The surface that this binder covers on a thioredoxin-dependent peroxiredoxin has two neighbouring parts. In one, a loop runs into the start of a helix and presents prolines, threonines and a glycine, with charged side chains around the rim. In the other, a stretch of strand and loop exposes a phenylalanine, a methionine and a tyrosine. A 64-residue minibinder lies across both.

Target sequence: MVLSANQPAPDFTLADETGAMRSLSEFRGKPVVLYFYPKDDTPGCTTEACNFRDDYHVYAENGVVILGVSPDSPKSHAKFKAKYNLPFTLLADEEHRVCEMYGVWGRKKFMGREYDGVFRTTFLIDPQGMIVKVWEGVKPEGHSQEVLEALRDWQGASA

Starting binder sequence: RRRRLLVTLFVSFDENGEPHVYAKKGPNVEPEPGETYVLAYVEDYDEDYEEEYVPVDPDDVEIQ

Modelled complex:
Amino acid sequence: MVLSANQPAPDFTLADETGAMRSLSEFRGKPVVLYFYPKDDTPGCTTEACNFRDDYHVYAENGVVILGVSPDSPKSHAKFKAKYNLPFTLLADEEHRVCEMYGVWGRKKFMGREYDGVFRTTFLIDPQGMIVKVWEGVKPEGHSQEVLEALRDWQGASA
Amino acid sequence: RRRRLLVTLFVSFDENGEPHVYAKKGPNVEPEPGETYVLAYVEDYDEDYEEEYVPVDPDDVEIQ
């Protein structure tokens, strides 16, 4: 089951694109956009990442961390990040354990065959580590703007 | 608006049933043993991709 809002985001530790180990808990004190995508350097995933990149100055001005997660290796992430000049961290969930923990790993179908894979899902996590919003079935185009709108709404409500 | 392109895709499935979908660049490309050959629309396909194999997310594919 996909994790819902109003619960703690489970902590985890994954290698980033450089191979350095990164934990969700190291970002306490900052809002986190944690997004899960199926595969580096594919059309939809590239659109999604590039839209976050194009809006990155707004996230940075507001102290917001963006973390992208997929089952690709750190080396694949490094190539993807360099190719499209992505300014945010990519995390390698090669064993899909964090995807499973967040409930975004599940049964998919292609050409009549079933397989397990990542459902495109985004979590907005507050500075205390609580999930405040979840987007399931994300369509890449325009998604960064959806997240920014939610960030503004959440910040206004938190006053 | 978003633009999709009709391309020839090569598909194989690994031992866990996971599809591996990609386009092959070049003038004379043949399927490898175990690959299926399909014609499909792909969302936001990058015609200028430099590498020989262009990975494609199954979620972005509309098979003809």
């Amino acid at each position: 089951m996909v994790l819902s809002a109003n619960q703690p985001a489970p902590d985890f530790t994954l290698a980033d694109e450089t191979g350095a180990m990164r934990s969700l808990s190291e970002f306490r004190g900052k809002p986190v956009v944690l997004y899960f995508y199926p595969k580096d350097d594919t059309p939809g995933c590239t659109t999604e990442a590039c839209n976050f990149r194009d809006d990155y100055h707004v996230y940075a001005e507001n102290g917001v961390v963006i973390l992208g997660v997929s089952p690709d290796s750190p080396k694949s992430h490094a190539k993807f990040k360099a190719k499209y000049n992505l300014p945010f961290t990519l995390l390698a969930d090669e064993e899909h354990r964090v995807c499973e923990m967040y409930g975004v790993w599940g049964r998919k179908k292609f050409m009549g065959r079933e397989y397990d894979g990542v459902f495109r899902t985004t979590f907005l996590i507050d500075p205390q580590g609580m999930i405040v919003k979840v987007w399931e079935g994300v369509k890449p185009e325009g998604h960064s703007q959806e997240v920014l709108e939610a960030l503004r709404d959440w910040q206004g409500a938190s006053a | 608006r978003r633009r999709r392109l009709l391309v020839t895709l090569f598909v194989s499935f690994d031992e866990n049933g996971e599809p591996h979908v990609y386009a092959k660049k070049g003038p004379n490309v043949e399927p490898e043993p175990g690959e299926t050959y399909v014609l499909a629309y792909v969302e936001d396909y990058d015609e200028d991709y430099e590498e020989e194999y262009v990975p494609v997310d199954p979620d972005d594919v509309e098979i003809q």

At the outset, binder residues V11, F13, P19, V21, V38, P58, V61 and I63 gather around the target's F110 and M111, while polar residues in the binder's loops meet the target between P38 and T47. Each step makes one replacement in the best design so far. Every structure described, and every gain, loss or lack of change, is a computational estimate rather than a measurement.

## Step 1: Y49F

The Y49F variant is expected to bind on par with the starting design. Binder Y49 hydrogen-bonds to the target's D41 and rests against D41 and K83, whereas phenylalanine, lacking the hydroxyl, holds no lasting contact. Those interactions apparently add little here, perhaps because water serves D41 equally well. Y49 stays.

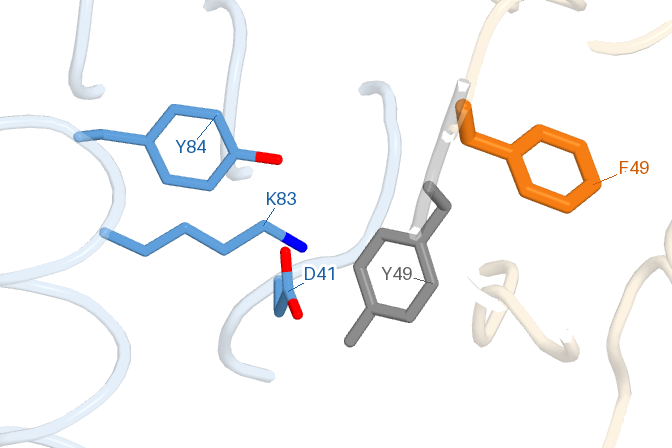
Y49F near target D41, K83 and Y84, with the old side chain in gray, the new one in orange and target residues in blue. Throughout, dashed lines are the polar contacts of just the one model drawn; the description keeps to bonds found in a majority of the models.

## Step 2: E50D

Against the target, the E50D variant is predicted to perform about as well as the starting design. The replacement shortens a loop side chain and preserves its charge, and neither form steadily engages the target. E50 is retained.

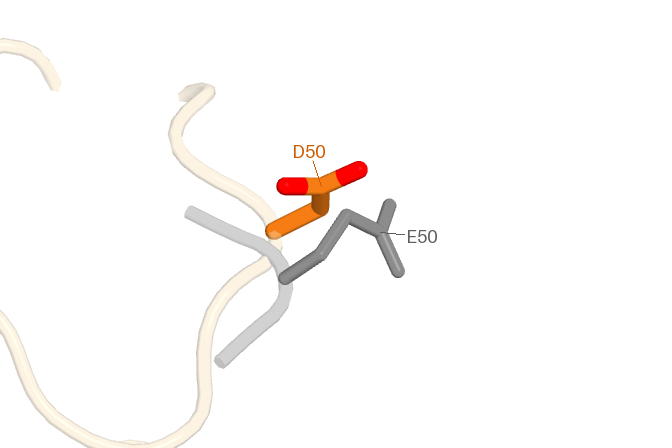
E50D, with no target residue near enough to be drawn.

## Step 3: I63E

Following I63E, the modelled complex shows impaired binding. I63, on the binder's last strand, lies against the target's F110 and M111. The variant has no reliably placed complex, so its contacts are unknown, but a carboxylate would probably pay dearly for shedding water beside these nonpolar groups. I63 stays.

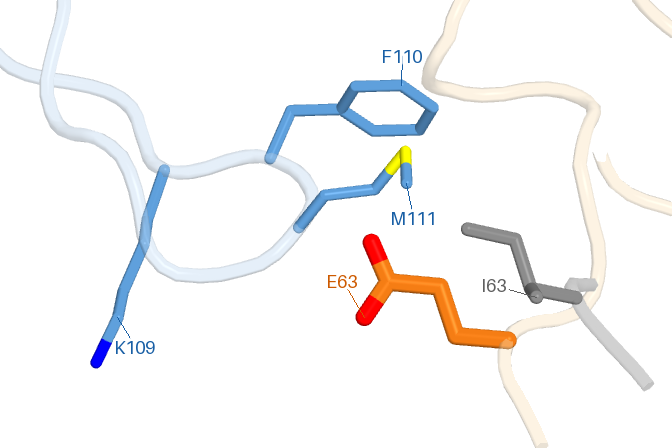
I63E laid onto the earlier design's pose, beside target K109, F110 and M111.

## Step 4: D60N

Predicted affinity after D60N is reduced. Binder D60 reaches from a loop to hydrogen-bond with the backbone of target G44, near the start of a helix, where free NH groups commonly welcome a negative charge. A neutral amide may suit that site less well, although the variant's placement is too uncertain to show this. D60 is kept.

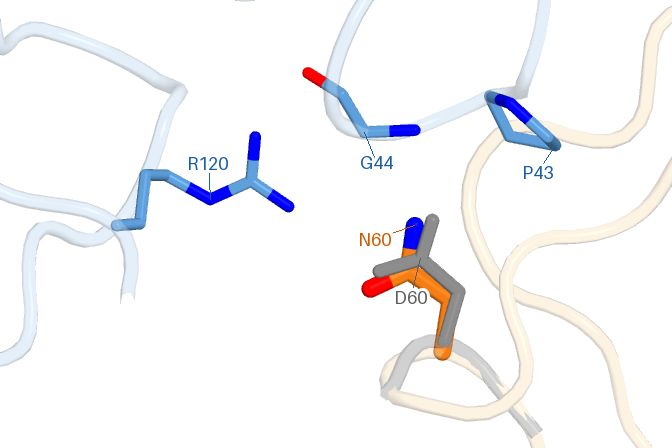
D60N laid onto the earlier design's pose, beside target P43, G44 and R120.

## Step 5: D44N

For D44N, the model reports improved binding. In a binder loop, D44 hydrogen-bonds to target T47, while N44 settles more broadly against P43, G44 and T47. Binder Y49 also gains contact with target P43, giving up its hydrogen bond to D41 and its contact with K83. A neutral side chain may be easier to press against this part of the helix. N44 is carried forward.

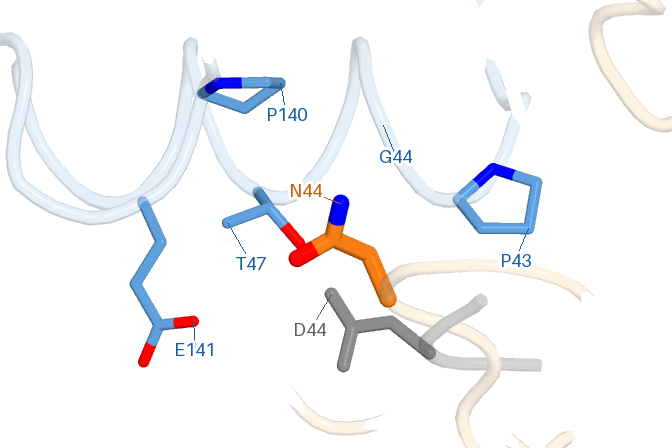
D44N with target P43, G44, T47, P140 and E141.

## Step 6: R3K

Under R3K, computed affinity holds steady. Binder R3, in a loop, only grazes the target's E141, and lysine keeps the positive charge without finding a regular partner. Little seems to depend on so marginal a contact, and R3 remains.

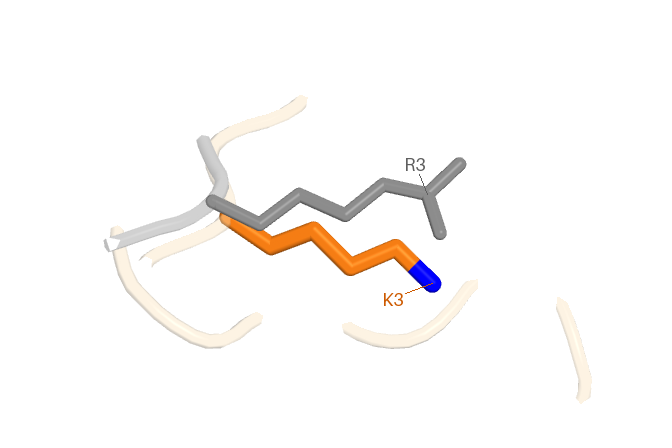
R3K, with no target residue within drawing range.

## Step 7: E18R

The E18R variant is expected to bind more strongly than the best design so far. On the binder's second strand, E18 merely brushes target Y115. R18 lies against that ring and hydrogen-bonds to the backbone of target D116. The gain plausibly comes from arginine's longer reach and its ability to donate hydrogen bonds. R18 is adopted alongside N44.

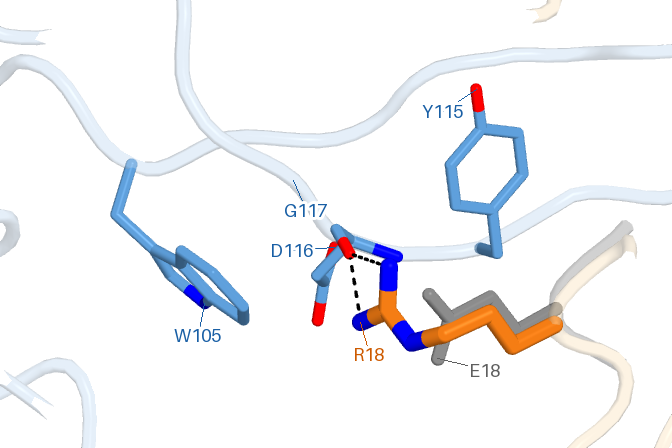
E18R with target W105, Y115, D116 and G117.

## Step 8: D60P

Against the target, the D60P variant is predicted to fare far worse than the best design so far. In that design, binder D60 sits only lightly against target G44 and R120, and with proline no dependable pose emerges. Such faint contacts hardly explain the size of the loss. Besides removing the charge, proline restricts the backbone and may distort the loop. D60 stays.

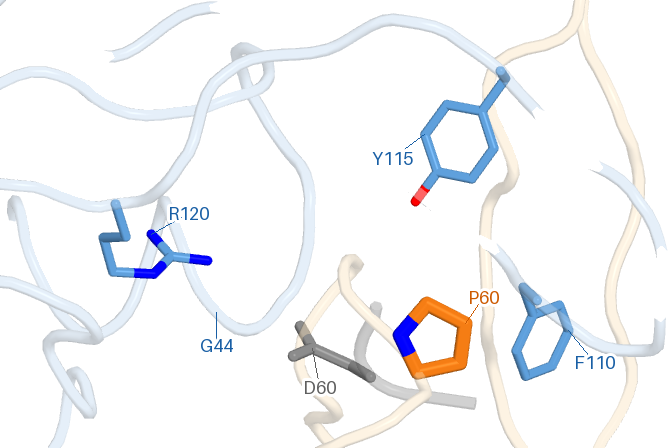
D60P with target G44, F110, Y115 and R120.

## Step 9: V54Y

Following V54Y, the modelled complex shows greatly improved binding. Both side chains, on the binder's fourth strand, touch target P43, but an aromatic ring offers proline a broad face to stack on. Binder V42 and V56 now also close on P43, and binder D57 gains contact with target T42.

In exchange, binder N44 leaves target G44, binder Y49 leaves P43, and D57 loses its salt bridge to target R120. Better enclosure of P43 appears to outweigh these losses. Y54 is carried forward.

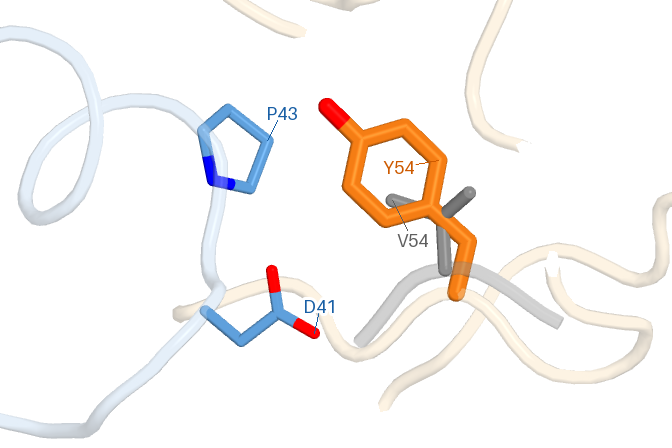
V54Y with target D41 and P43.

## Step 10: P55V

Predicted affinity after P55V is essentially unchanged. Binder P55 rests on target T42. Valine keeps that contact and adds target K39, while binder D60 comes against target P43. The added contacts bring no evident benefit, so P55 is retained.

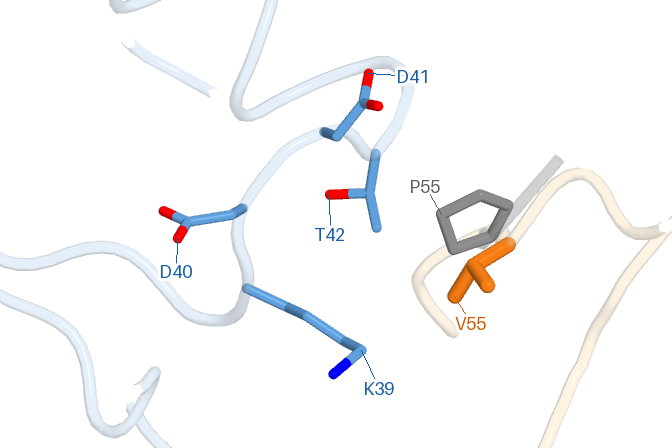
P55V with target K39, D40, D41 and T42.

## Step 11: D57L

For D57L, the model reports severely impaired binding. Binder D57 fits against target P38 and T42, whereas leucine meets target F110 instead. Binder F13, V42 and N44 lose their respective contacts with target M111, P43 and T47. The nonpolar side chain seems to find a nonpolar partner at the cost of unseating the wider interface. D57 stays.

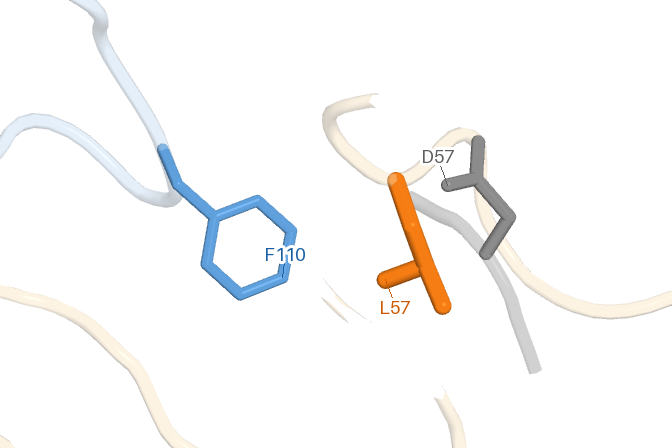
D57L beside target F110, with the old binder laid onto the new pose.

## Step 12: Y49E

Under Y49E, computed affinity goes down. In the best design so far, binder Y49 touches and hydrogen-bonds to target D41. Glutamate puts a negative charge beside that aspartate, and although it forms a salt bridge with target K83, binder E51 loses its own bridge to the same lysine. Since phenylalanine is tolerated in step 1, repulsion is a likelier cause than the missing hydrogen bond. Y49 is kept.

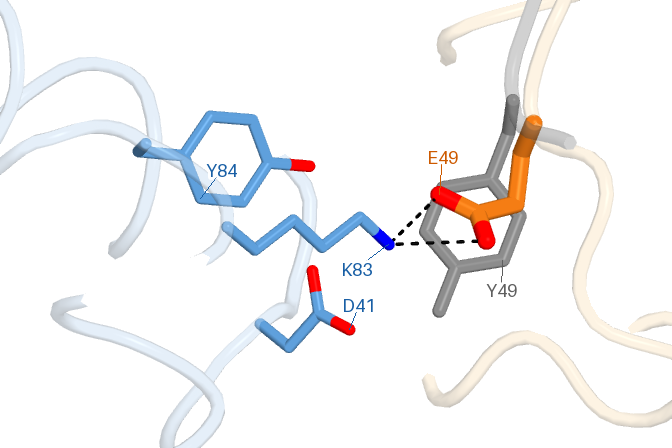
Y49E with target D41, K83 and Y84.

## Step 13: D60S

The D60S variant is expected to bind more weakly than the best design so far. Binder D60 here hydrogen-bonds to the backbone of target G44, while serine makes no persistent contact. With asparagine and proline also losing ground, the carboxylate itself seems to matter. D60 remains.

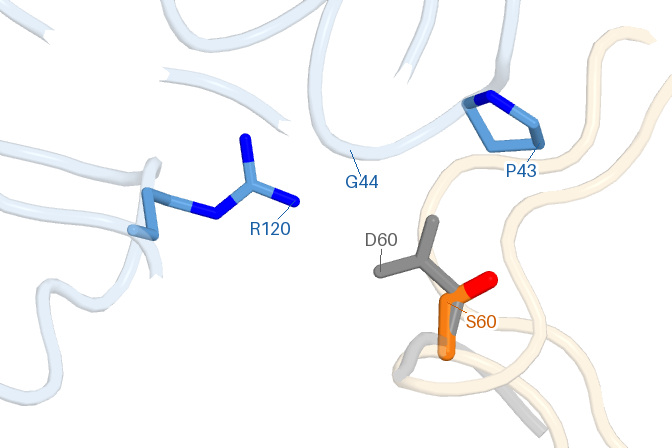
D60S with target P43, G44 and R120.

## Step 14: Y45R

Against the target, the Y45R variant is predicted to perform far worse than the best design so far. Binder Y45, in a loop, just skims target P43. Arginine packs there, pairs with the charge of target D41 and hydrogen-bonds to its backbone and to target Y84, but also approaches the positive K83.

Elsewhere, binder E43 gains a hydrogen bond to target T47 and binder P55 meets target K39, while binder V42 and N44 come away from P43 and binder F13 from target M111. Disturbed packing and charge repulsion may together cost more than the new polar bonds return. Y45 stays.

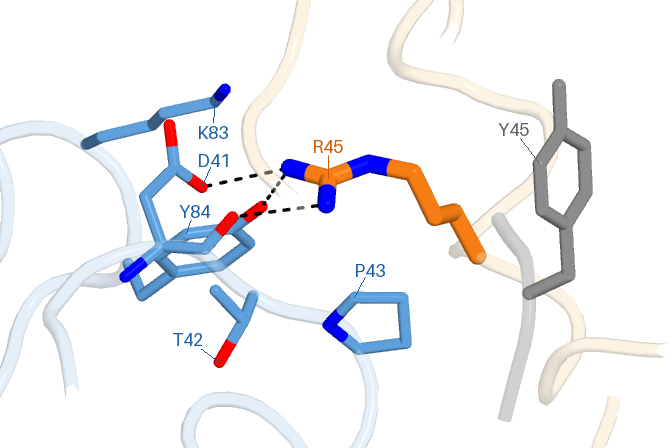
Y45R with target D41, T42, P43, K83 and Y84, the old binder laid onto the new pose.

## Step 15: Y54P

Following Y54P, the modelled complex shows impaired binding. Proline loses the contact that binder Y54 makes with target P43. Binder V42 leaves P43 too, and binder F13 parts from target M111. This fits a need for a broad side chain, though proline, with no backbone NH, may also upset the strand. Y54 is retained.

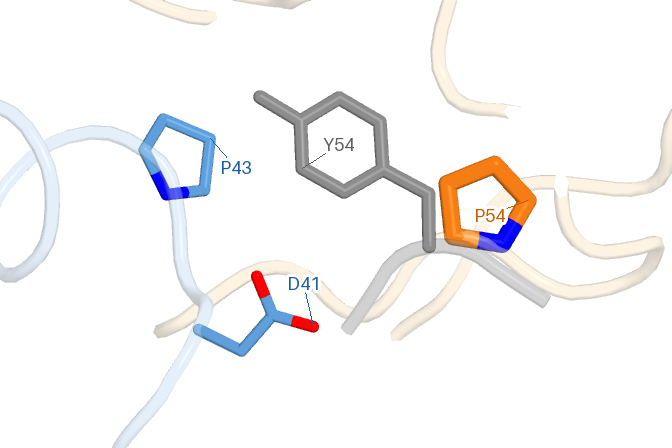
Y54P with target D41 and P43.

## Step 16: N44D

Predicted affinity after N44D, which restores the starting residue, is reduced. Both binder side chains touch target P43 and T47, but aspartate brings its charge close to target E141, and binder F13 loses contact with target M111. As the two residues are nearly alike in shape, charge probably explains both this result and step 5. N44 stays.

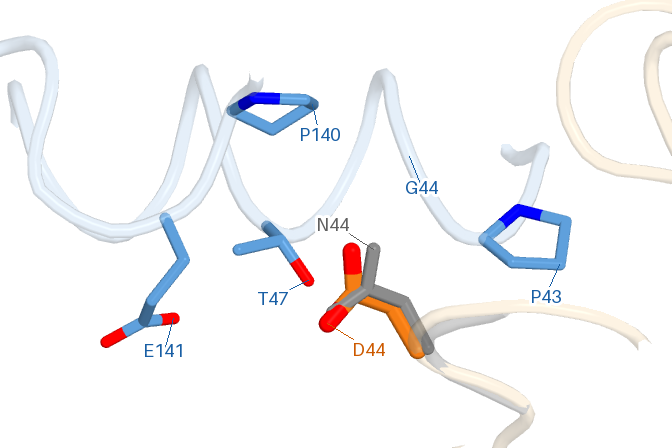
N44D with target P43, G44, T47, P140 and E141.

## Step 17: D57E

For D57E, the model reports weaker binding. Binder D57 touches target P38 and T42, while the longer glutamate keeps only P38. The charge is the same, so, taken with leucine in step 11, the result suggests that a compact polar side chain fits best. D57 is kept.

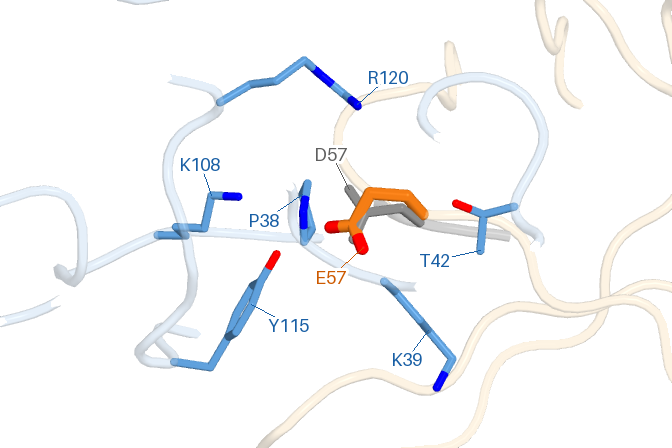
D57E with target P38, K39, T42, K108, Y115 and R120.

## The resulting design

The best design overall carries D44N, E18R and V54Y. It is predicted to bind far better than the starting design, and its interface is modelled with confidence.

Final binder sequence: RRRRLLVTLFVSFDENGRPHVYAKKGPNVEPEPGETYVLAYVENYDEDYEEEYYPVDPDDVEIQ

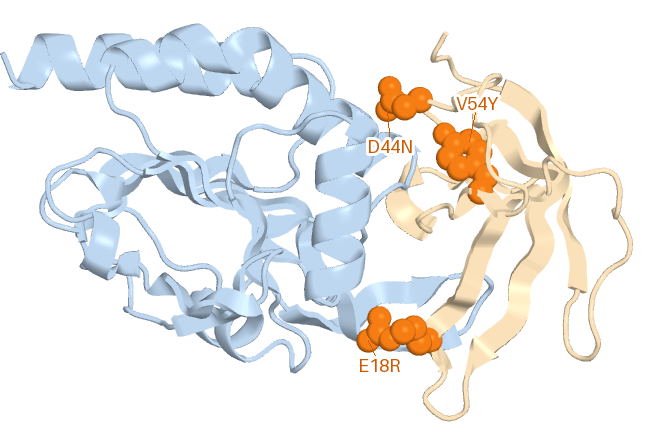
The whole final complex, with the target in pale blue, the binder in pale orange and the side chains that differ from the start as orange spheres.

## What this target wants from a binder

The predictions favor a nonpolar cradle for the target's F110 and M111, supplied by binder V11, F13, P19, V21, V38, P58, V61 and I63, although only I63 is tested here. Beside it, they favor arginine at binder position 18, reaching the backbone of target D116. Around target P43 they favor close packing, with tyrosine at binder position 54 supported by V42 and V56.

The preferred charge depends on the exact site. Binder position 44, near target E141, does better with a neutral amide, while aspartate is the best residue tried at position 57, against target P38 and T42, and at position 60, by the backbone of target G44. Binder positions 3, 49, 50 and 55 accept mild replacements without gain.

The predictions argue against an acid at binder positions 44, 49 or 63, proline at 54 or 60, and a larger side chain at 57. They also disfavor arginine at 45, whose new polar bonds come with lost packing on the target's P43 and M111.